Designing a nanobody against a DUF1905 domain-containing protein

The nanobody covers a surface of strands and loops, edged by a helix, on a DUF1905 domain-containing protein from the Parcubacteria group. Aromatic rings, methionines and prolines lie there alongside lysines and arginine. All structures and binding effects here come from computed models of the complex and their scoring, not from measurement.

Target sequence, possibly one domain of the protein: MKHFKVTGTIKVFQMEAAWFYIDVPLIKVPKTERRGWGSVPIMATVGKTTWRTSIFPMKKDYYFIPLKKSVRKKEDMFEGDIITISYSVAQ

Starting nanobody: QVQLQESGGGLVQAGGSLRLSCVASGRGASTDIAVWFRQAPGKERKFVAAIVPTYEQYAESVKGRFTISRDNAKNTVHLQMNSLKPEDTAVYYCHSIKPDTSDHYWGKGTQVTVSS

Modelled complex:
């Protein structure tokens, strides 16, 4: 099973509800066929917490991982923190 | 809690236009990440268009003809379909994803039929 890692700064999108994310550069996106929508389901781990999410396209050749509220609470993570997420493609 | 309701489908002649709407309702409803899929009879459900906070994507077969957009005030996503072709005939489904909870929601679909 192939494992990936990304380190980056927690950012916030201000939509109707704010949500938090970390950028994933293209080279760190698991090699899958990215026709159409292009999202990649993953199992992600930060600190001691593992959760299912996806890598979503942000713009051409740039992706993001959203940071689930319960995970941010468990790991005491806030905007501006530098974190490392390890992940693998989920079924 | 969250419900998605599609509307705007119908019968249209080739070359015509339709505008689909997907309204998200219920506690915590959002359209921050929304995707249109379509399913022709006997076929797999296929991606049509997606909208994320800063970016829109389209299937190659609809690029230049379809436009996805969001009306945040009404918690609604639209799919403007121009220059319709018979091969666009399908049930169109709205799908939303809440990044903050990882929840996924589907609508019941709206039929689009394009005649020659």

Numbering runs sequentially along each chain and follows no antibody scheme. Every mutation is in the binder, and each step is made from, and compared with, the best design so far.

1. Problem: Binder Q57 in CDR2 rests against target W37 and hydrogen-bonds to its backbone. Binder D100 in CDR3 has a backbone hydrogen bond with target K69 and a salt bridge with R72. What does Q57K+D100E do? Solution: The score is essentially unchanged, and the starting design stays. The W37 and K69 contacts survive. The R72 bridge disappears, while another forms between binder E44 and target R35, possibly compensating.

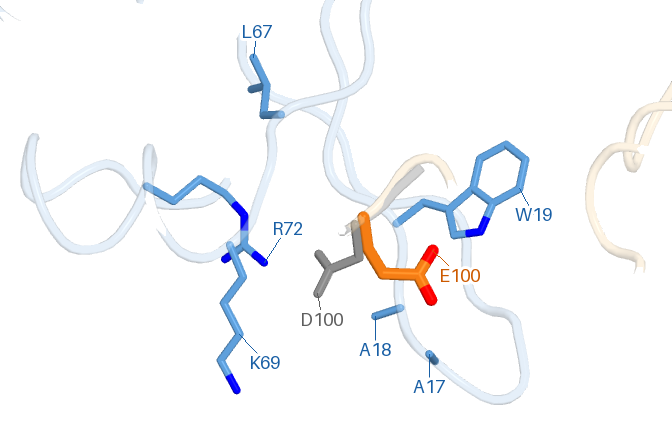
D100E near target W19, K69 and R72, with the old side chain gray, the new one orange and target residues blue. Each close-up shows one of several predicted models, with close polar atoms joined by dashes; the discussion ignores those that don't recur across predictions.

2. Problem: Binder T101 in CDR3 only grazes target K68. How does T101S fare? Solution: Predicted affinity stays about level, and the mutation is not kept. Serine grazes K68 too, suggesting that threonine's methyl group contributes little.

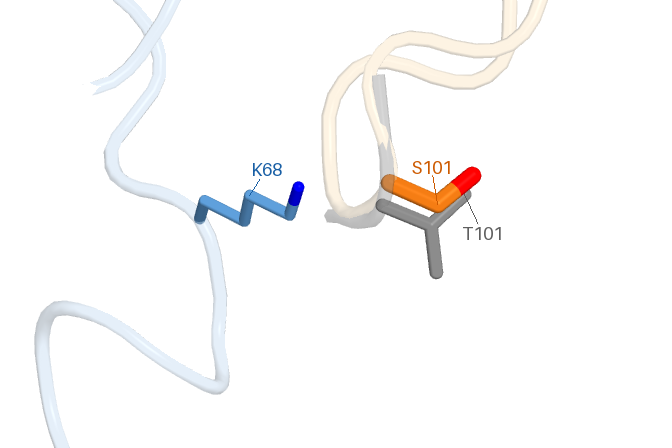
T101S beside target K68.

3. Problem: Binder P99 in CDR3 sits against target W19 and P66. What follows from P99K? Solution: The modelled interaction gets far weaker, and proline stays. The binder can no longer be placed reliably, so its contacts are unknown. A charged side chain probably suits this nonpolar patch poorly.

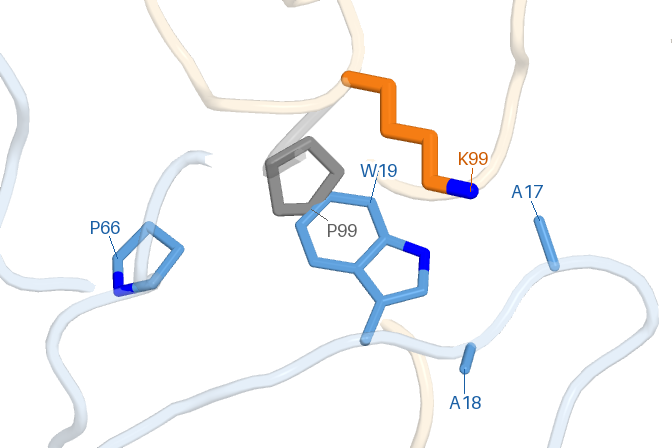
P99K with target A17, A18, W19 and P66.

4. Problem: Binder V35 in CDR1 touches target W37, while binder P99 meets W19 and P66. What about V35I+P99I? Solution: The pair is expected to reduce affinity and is dropped. No trustworthy binding arrangement emerges. Either isoleucine might fit badly, but their effects cannot be separated.

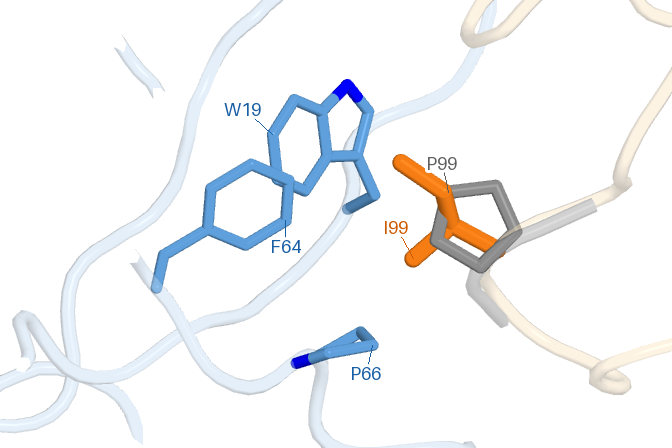
P99I with target W19, F64 and P66.

5. Problem: Binder P53 in CDR2 lies against target F13, M15 and W19. How does P53L compare? Solution: It is superior by the score and is carried forward. Leucine keeps the same partners, and binder V52 reaches target F64, although binder T54 loses its F13 contact and its hydrogen bond to the M58 backbone. Leucine may fill this hydrophobic patch more fully, or let the loop settle differently.

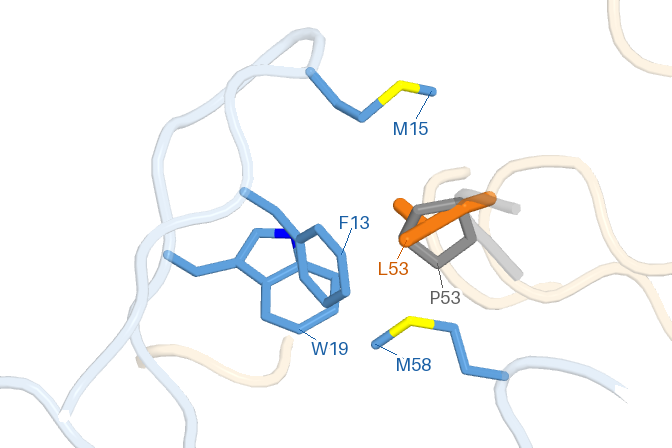
P53L among target F13, M15, W19 and M58.

6. Problem: Binder I33 in CDR1 contacts target W37 and F56. In the current model, binder D100 has only its backbone bond to target K69. What does I33L+D100Y do? Solution: The modelled interaction gets weaker, so neither is kept. Leucine adds target W19, while tyrosine trades the K69 bond for one to the F20 backbone and leans on P66, L67 and K68. Among other shifts, binder Y55 leaves target P57. Losing the backbone pairing may outweigh the added packing.

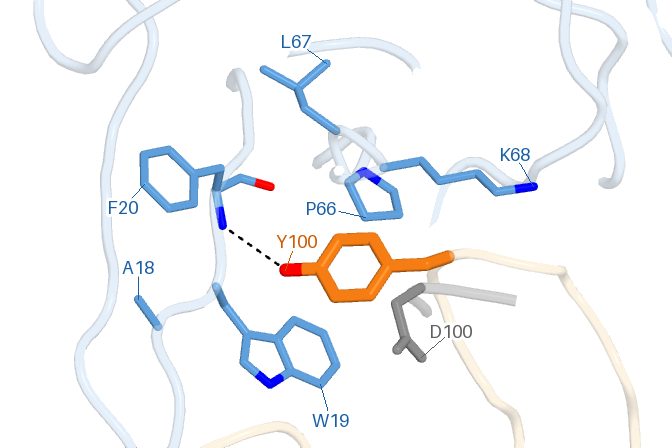
D100Y near target F20, P66, L67 and K68, with the old binder laid onto the new pose.

7. Problem: Binder D32 in CDR1 hydrogen-bonds to target W19. What is the effect of D32N? Solution: It is inferior by the score and is set aside. Asparagine only brushes target M15, A17 and W19. Binder V52 gains target M58, while binder Y55 loses P57. The missing hydrogen bond is a plausible cause.

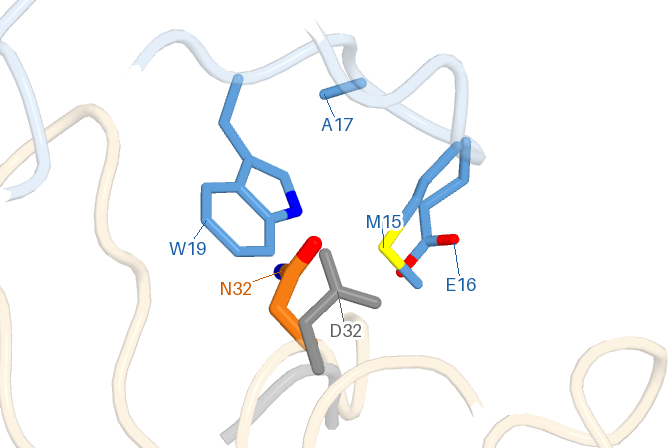
D32N with target M15, E16, A17 and W19.

8. Problem: Binder A50 in CDR2 nestles against target W37. How does A50G fare? Solution: It is expected to reduce affinity, so alanine stays. Glycine makes no consistent contact with the target, suggesting that even a methyl group supplies useful packing against the tryptophan.

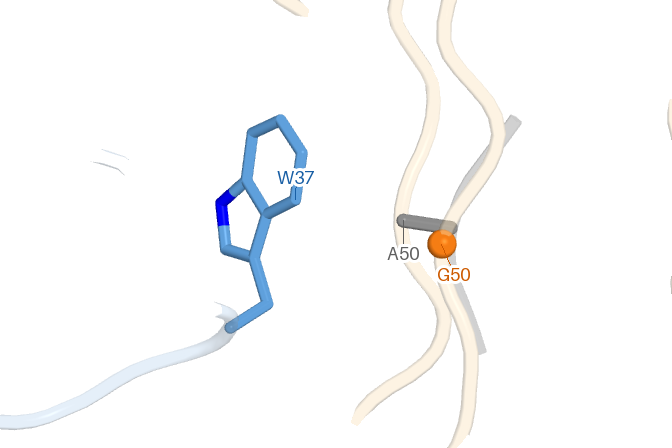
A50G beside target W37.

9. Problem: With binder A50 against target W37, what does A50D do? Solution: The design is far inferior by the score and is discarded. Aspartate merely skims target W37, G38 and P57, although binder Q57 gains contact with P57. Taken with the glycine result, this suggests a site suited to a small nonpolar group, where burying a charge is costly.

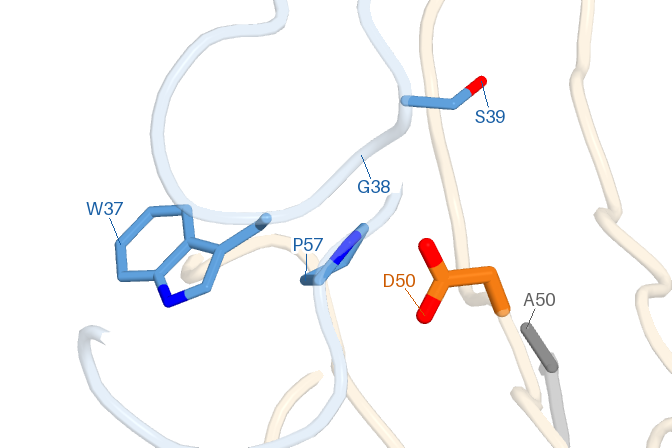
A50D with target W37, G38, S39 and P57.

10. Problem: Binder S30 in CDR1 has no lasting target contact, and binder P99 rests on target W19 and P66. What follows from S30A+P99L? Solution: The modelled interaction gets stronger, and both are carried forward. Alanine touches target E16, while leucine keeps proline's partners and adds F56 and F64. Filling this aromatic patch is a likely reason, though neither mutation is tested alone. Leucine lacks lysine's charge and branches farther from the backbone than isoleucine, which could explain the contrast with steps 3 and 4.

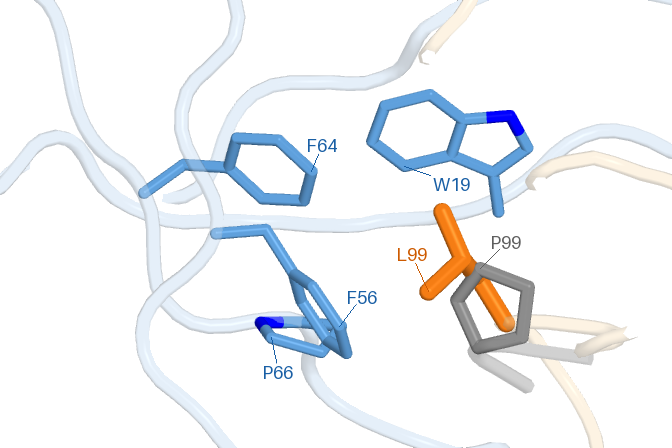
P99L among target W19, F56, F64 and P66.

11. Problem: Binder D32 now lies against target W19 without a hydrogen bond. What does D32N do here? Solution: It is expected to enhance affinity and joins the best design so far. Asparagine keeps the W19 contact and hydrogen-bonds to the backbone of target A17. Only S30A+P99L separates this from step 7, so that pair may position the loop to use the amide, which can donate a hydrogen bond where aspartate cannot.

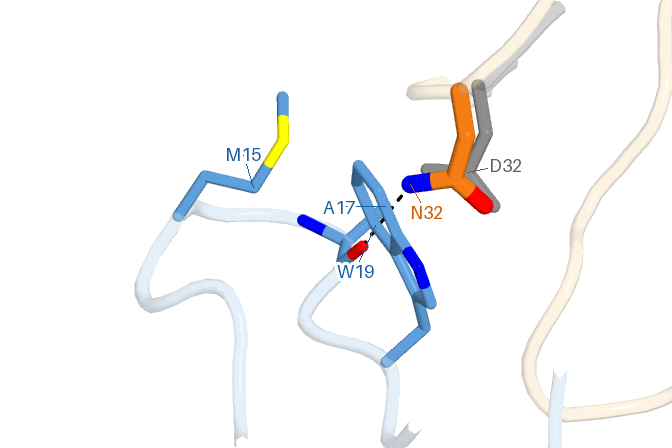
D32N with target M15, A17 and W19.

12. Problem: Binder D100 now touches target W19, pairs with the K69 backbone and forms a salt bridge with R72. How does D100G compare? Solution: The modelled interaction gets much weaker, and aspartate stays. Only the backbone bond remains. Since step 1 loses the bridge without a net penalty, lost packing and glycine's flexibility probably contribute too.

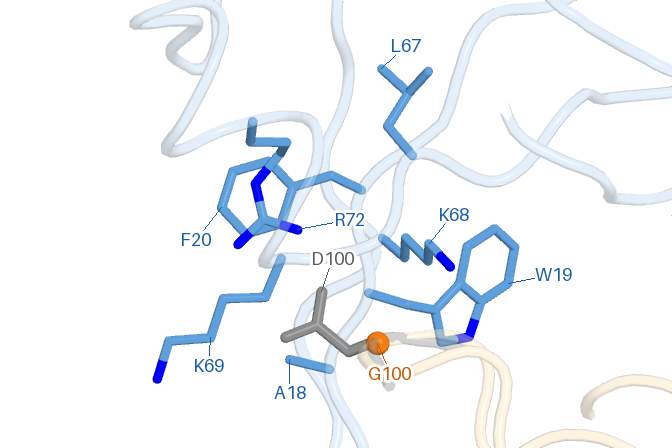
D100G near target W19, K69 and R72.

13. Problem: Binder T31 in CDR1 has no regular target partner, while binder Y55 in CDR2 stretches along target P57, M58, K59 and K60. What about T31S+Y55W? Solution: The pair is inferior by the score and is dropped. Serine also finds no partner, and tryptophan loses P57 while keeping the rest. The larger ring may fit less well, though an effect of T31S cannot be excluded.

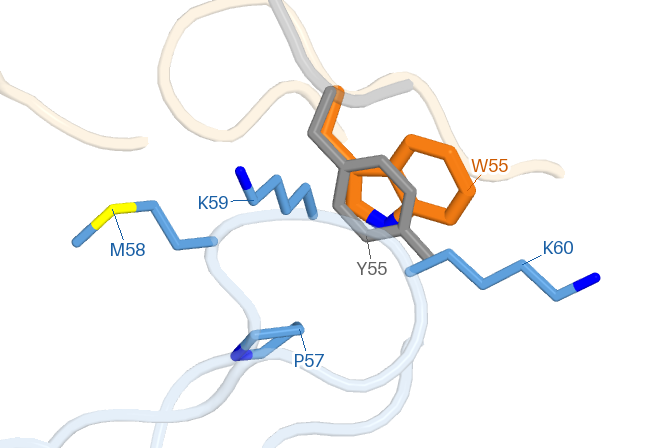
Y55W along target P57, M58, K59 and K60.

14. Problem: With binder Y55 covering that same stretch, target P57 to K60, what does Y55D do? Solution: It is expected to reduce affinity sharply, so tyrosine stays. Aspartate keeps M58 and K59 and bonds to the K59 backbone, but loses P57 and K60. Elsewhere, binder Q57 gains hydrogen bonds and binder D100 leaves target W19. New polar contacts apparently cannot replace the ring's broad packing.

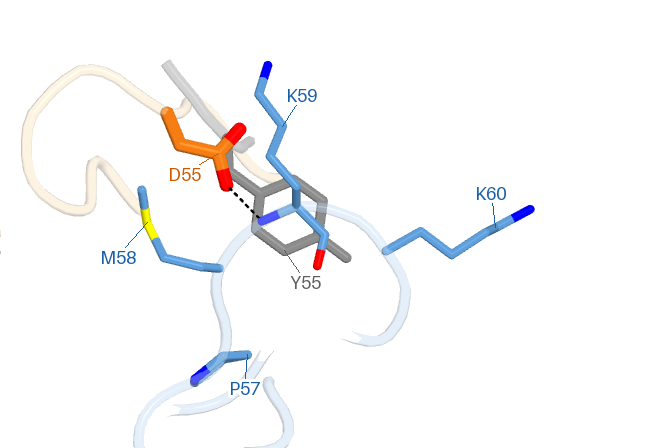
Y55D along target P57, M58, K59 and K60.

15. Problem: Binder G28 in CDR1 makes no stable target contact, and binder V52 in CDR2 touches target W37. How does G28N+V52L fare? Solution: It is superior by the score, and both are carried forward. Asparagine remains unengaged, while leucine exchanges W37 for target W19, M58 and F64. Its longer reach into this hydrophobic cluster is a plausible explanation, although the pair is only tested together.

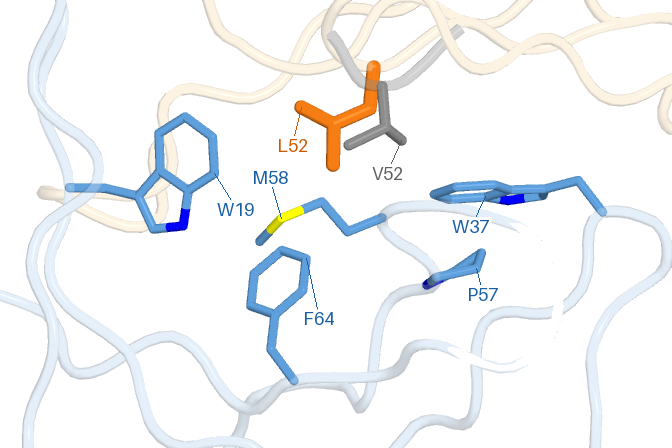
V52L among target W19, W37, M58 and F64.

16. Problem: In CDR3, binder I97 rests on target F56, and binder L99 contacts W19, F56, F64 and P66. What follows from I97S+L99P? Solution: The modelled interaction gets far weaker, and neither is kept. The binder's placement becomes uncertain. Both mutations probably strip hydrophobic cover from F56. Earlier designs dock with P99, which casts suspicion on I97S without isolating it.

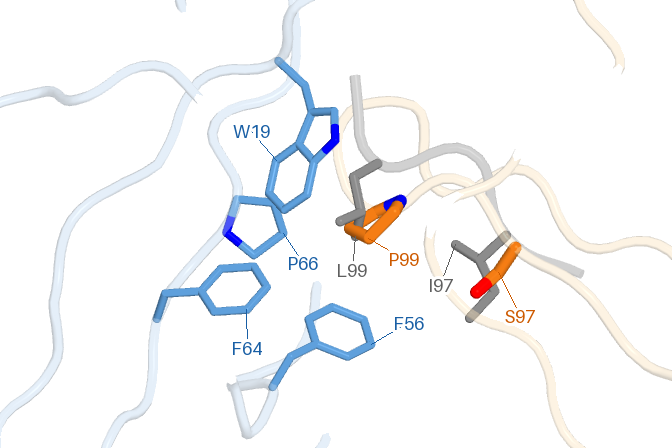
I97S+L99P with target W19, F56, F64 and P66.

The best design overall comes from step 15 and carries G28N+S30A+D32N+V52L+P53L+P99L. It is far superior to the start by the score, and its interface is predicted with confidence.

Final nanobody: QVQLQESGGGLVQAGGSLRLSCVASGRNAATNIAVWFRQAPGKERKFVAAILLTYEQYAESVKGRFTISRDNAKNTVHLQMNSLKPEDTAVYYCHSIKLDTSDHYWGKGTQVTVSS

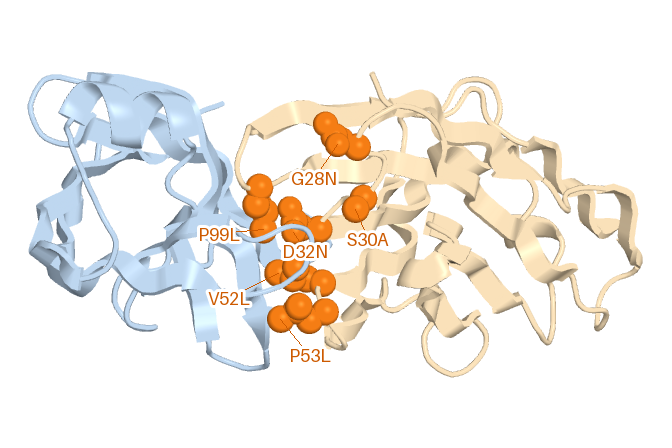
The whole final complex, with the target pale blue, the binder pale orange and side chains that differ from the start as orange spheres.

Against this target, the predictions favor aliphatic side chains on the aromatic surface around W19. Binder leucines at 52, 53 and 99 all meet that ring, and between them cover target F13, F56, M58, F64 and P66, with binder I33 and I97 also against F56. Target W37 is held by binder I33, V35, Q57, framework F47 and A50, where alanine is preferred to glycine or aspartate.

Around this core, the models favor binder tyrosine at 55 along target P57 to K60, and aspartate at 100 beside target K69 and R72. Asparagine at 32, bonded to the target A17 backbone, is favored only with S30A+P99L in place. The predictions argue against lysine at 99, aspartate at 50 or 55, glycine at 50 or 100, and shrinking the hydrophobic side chains at 97 and 99 together.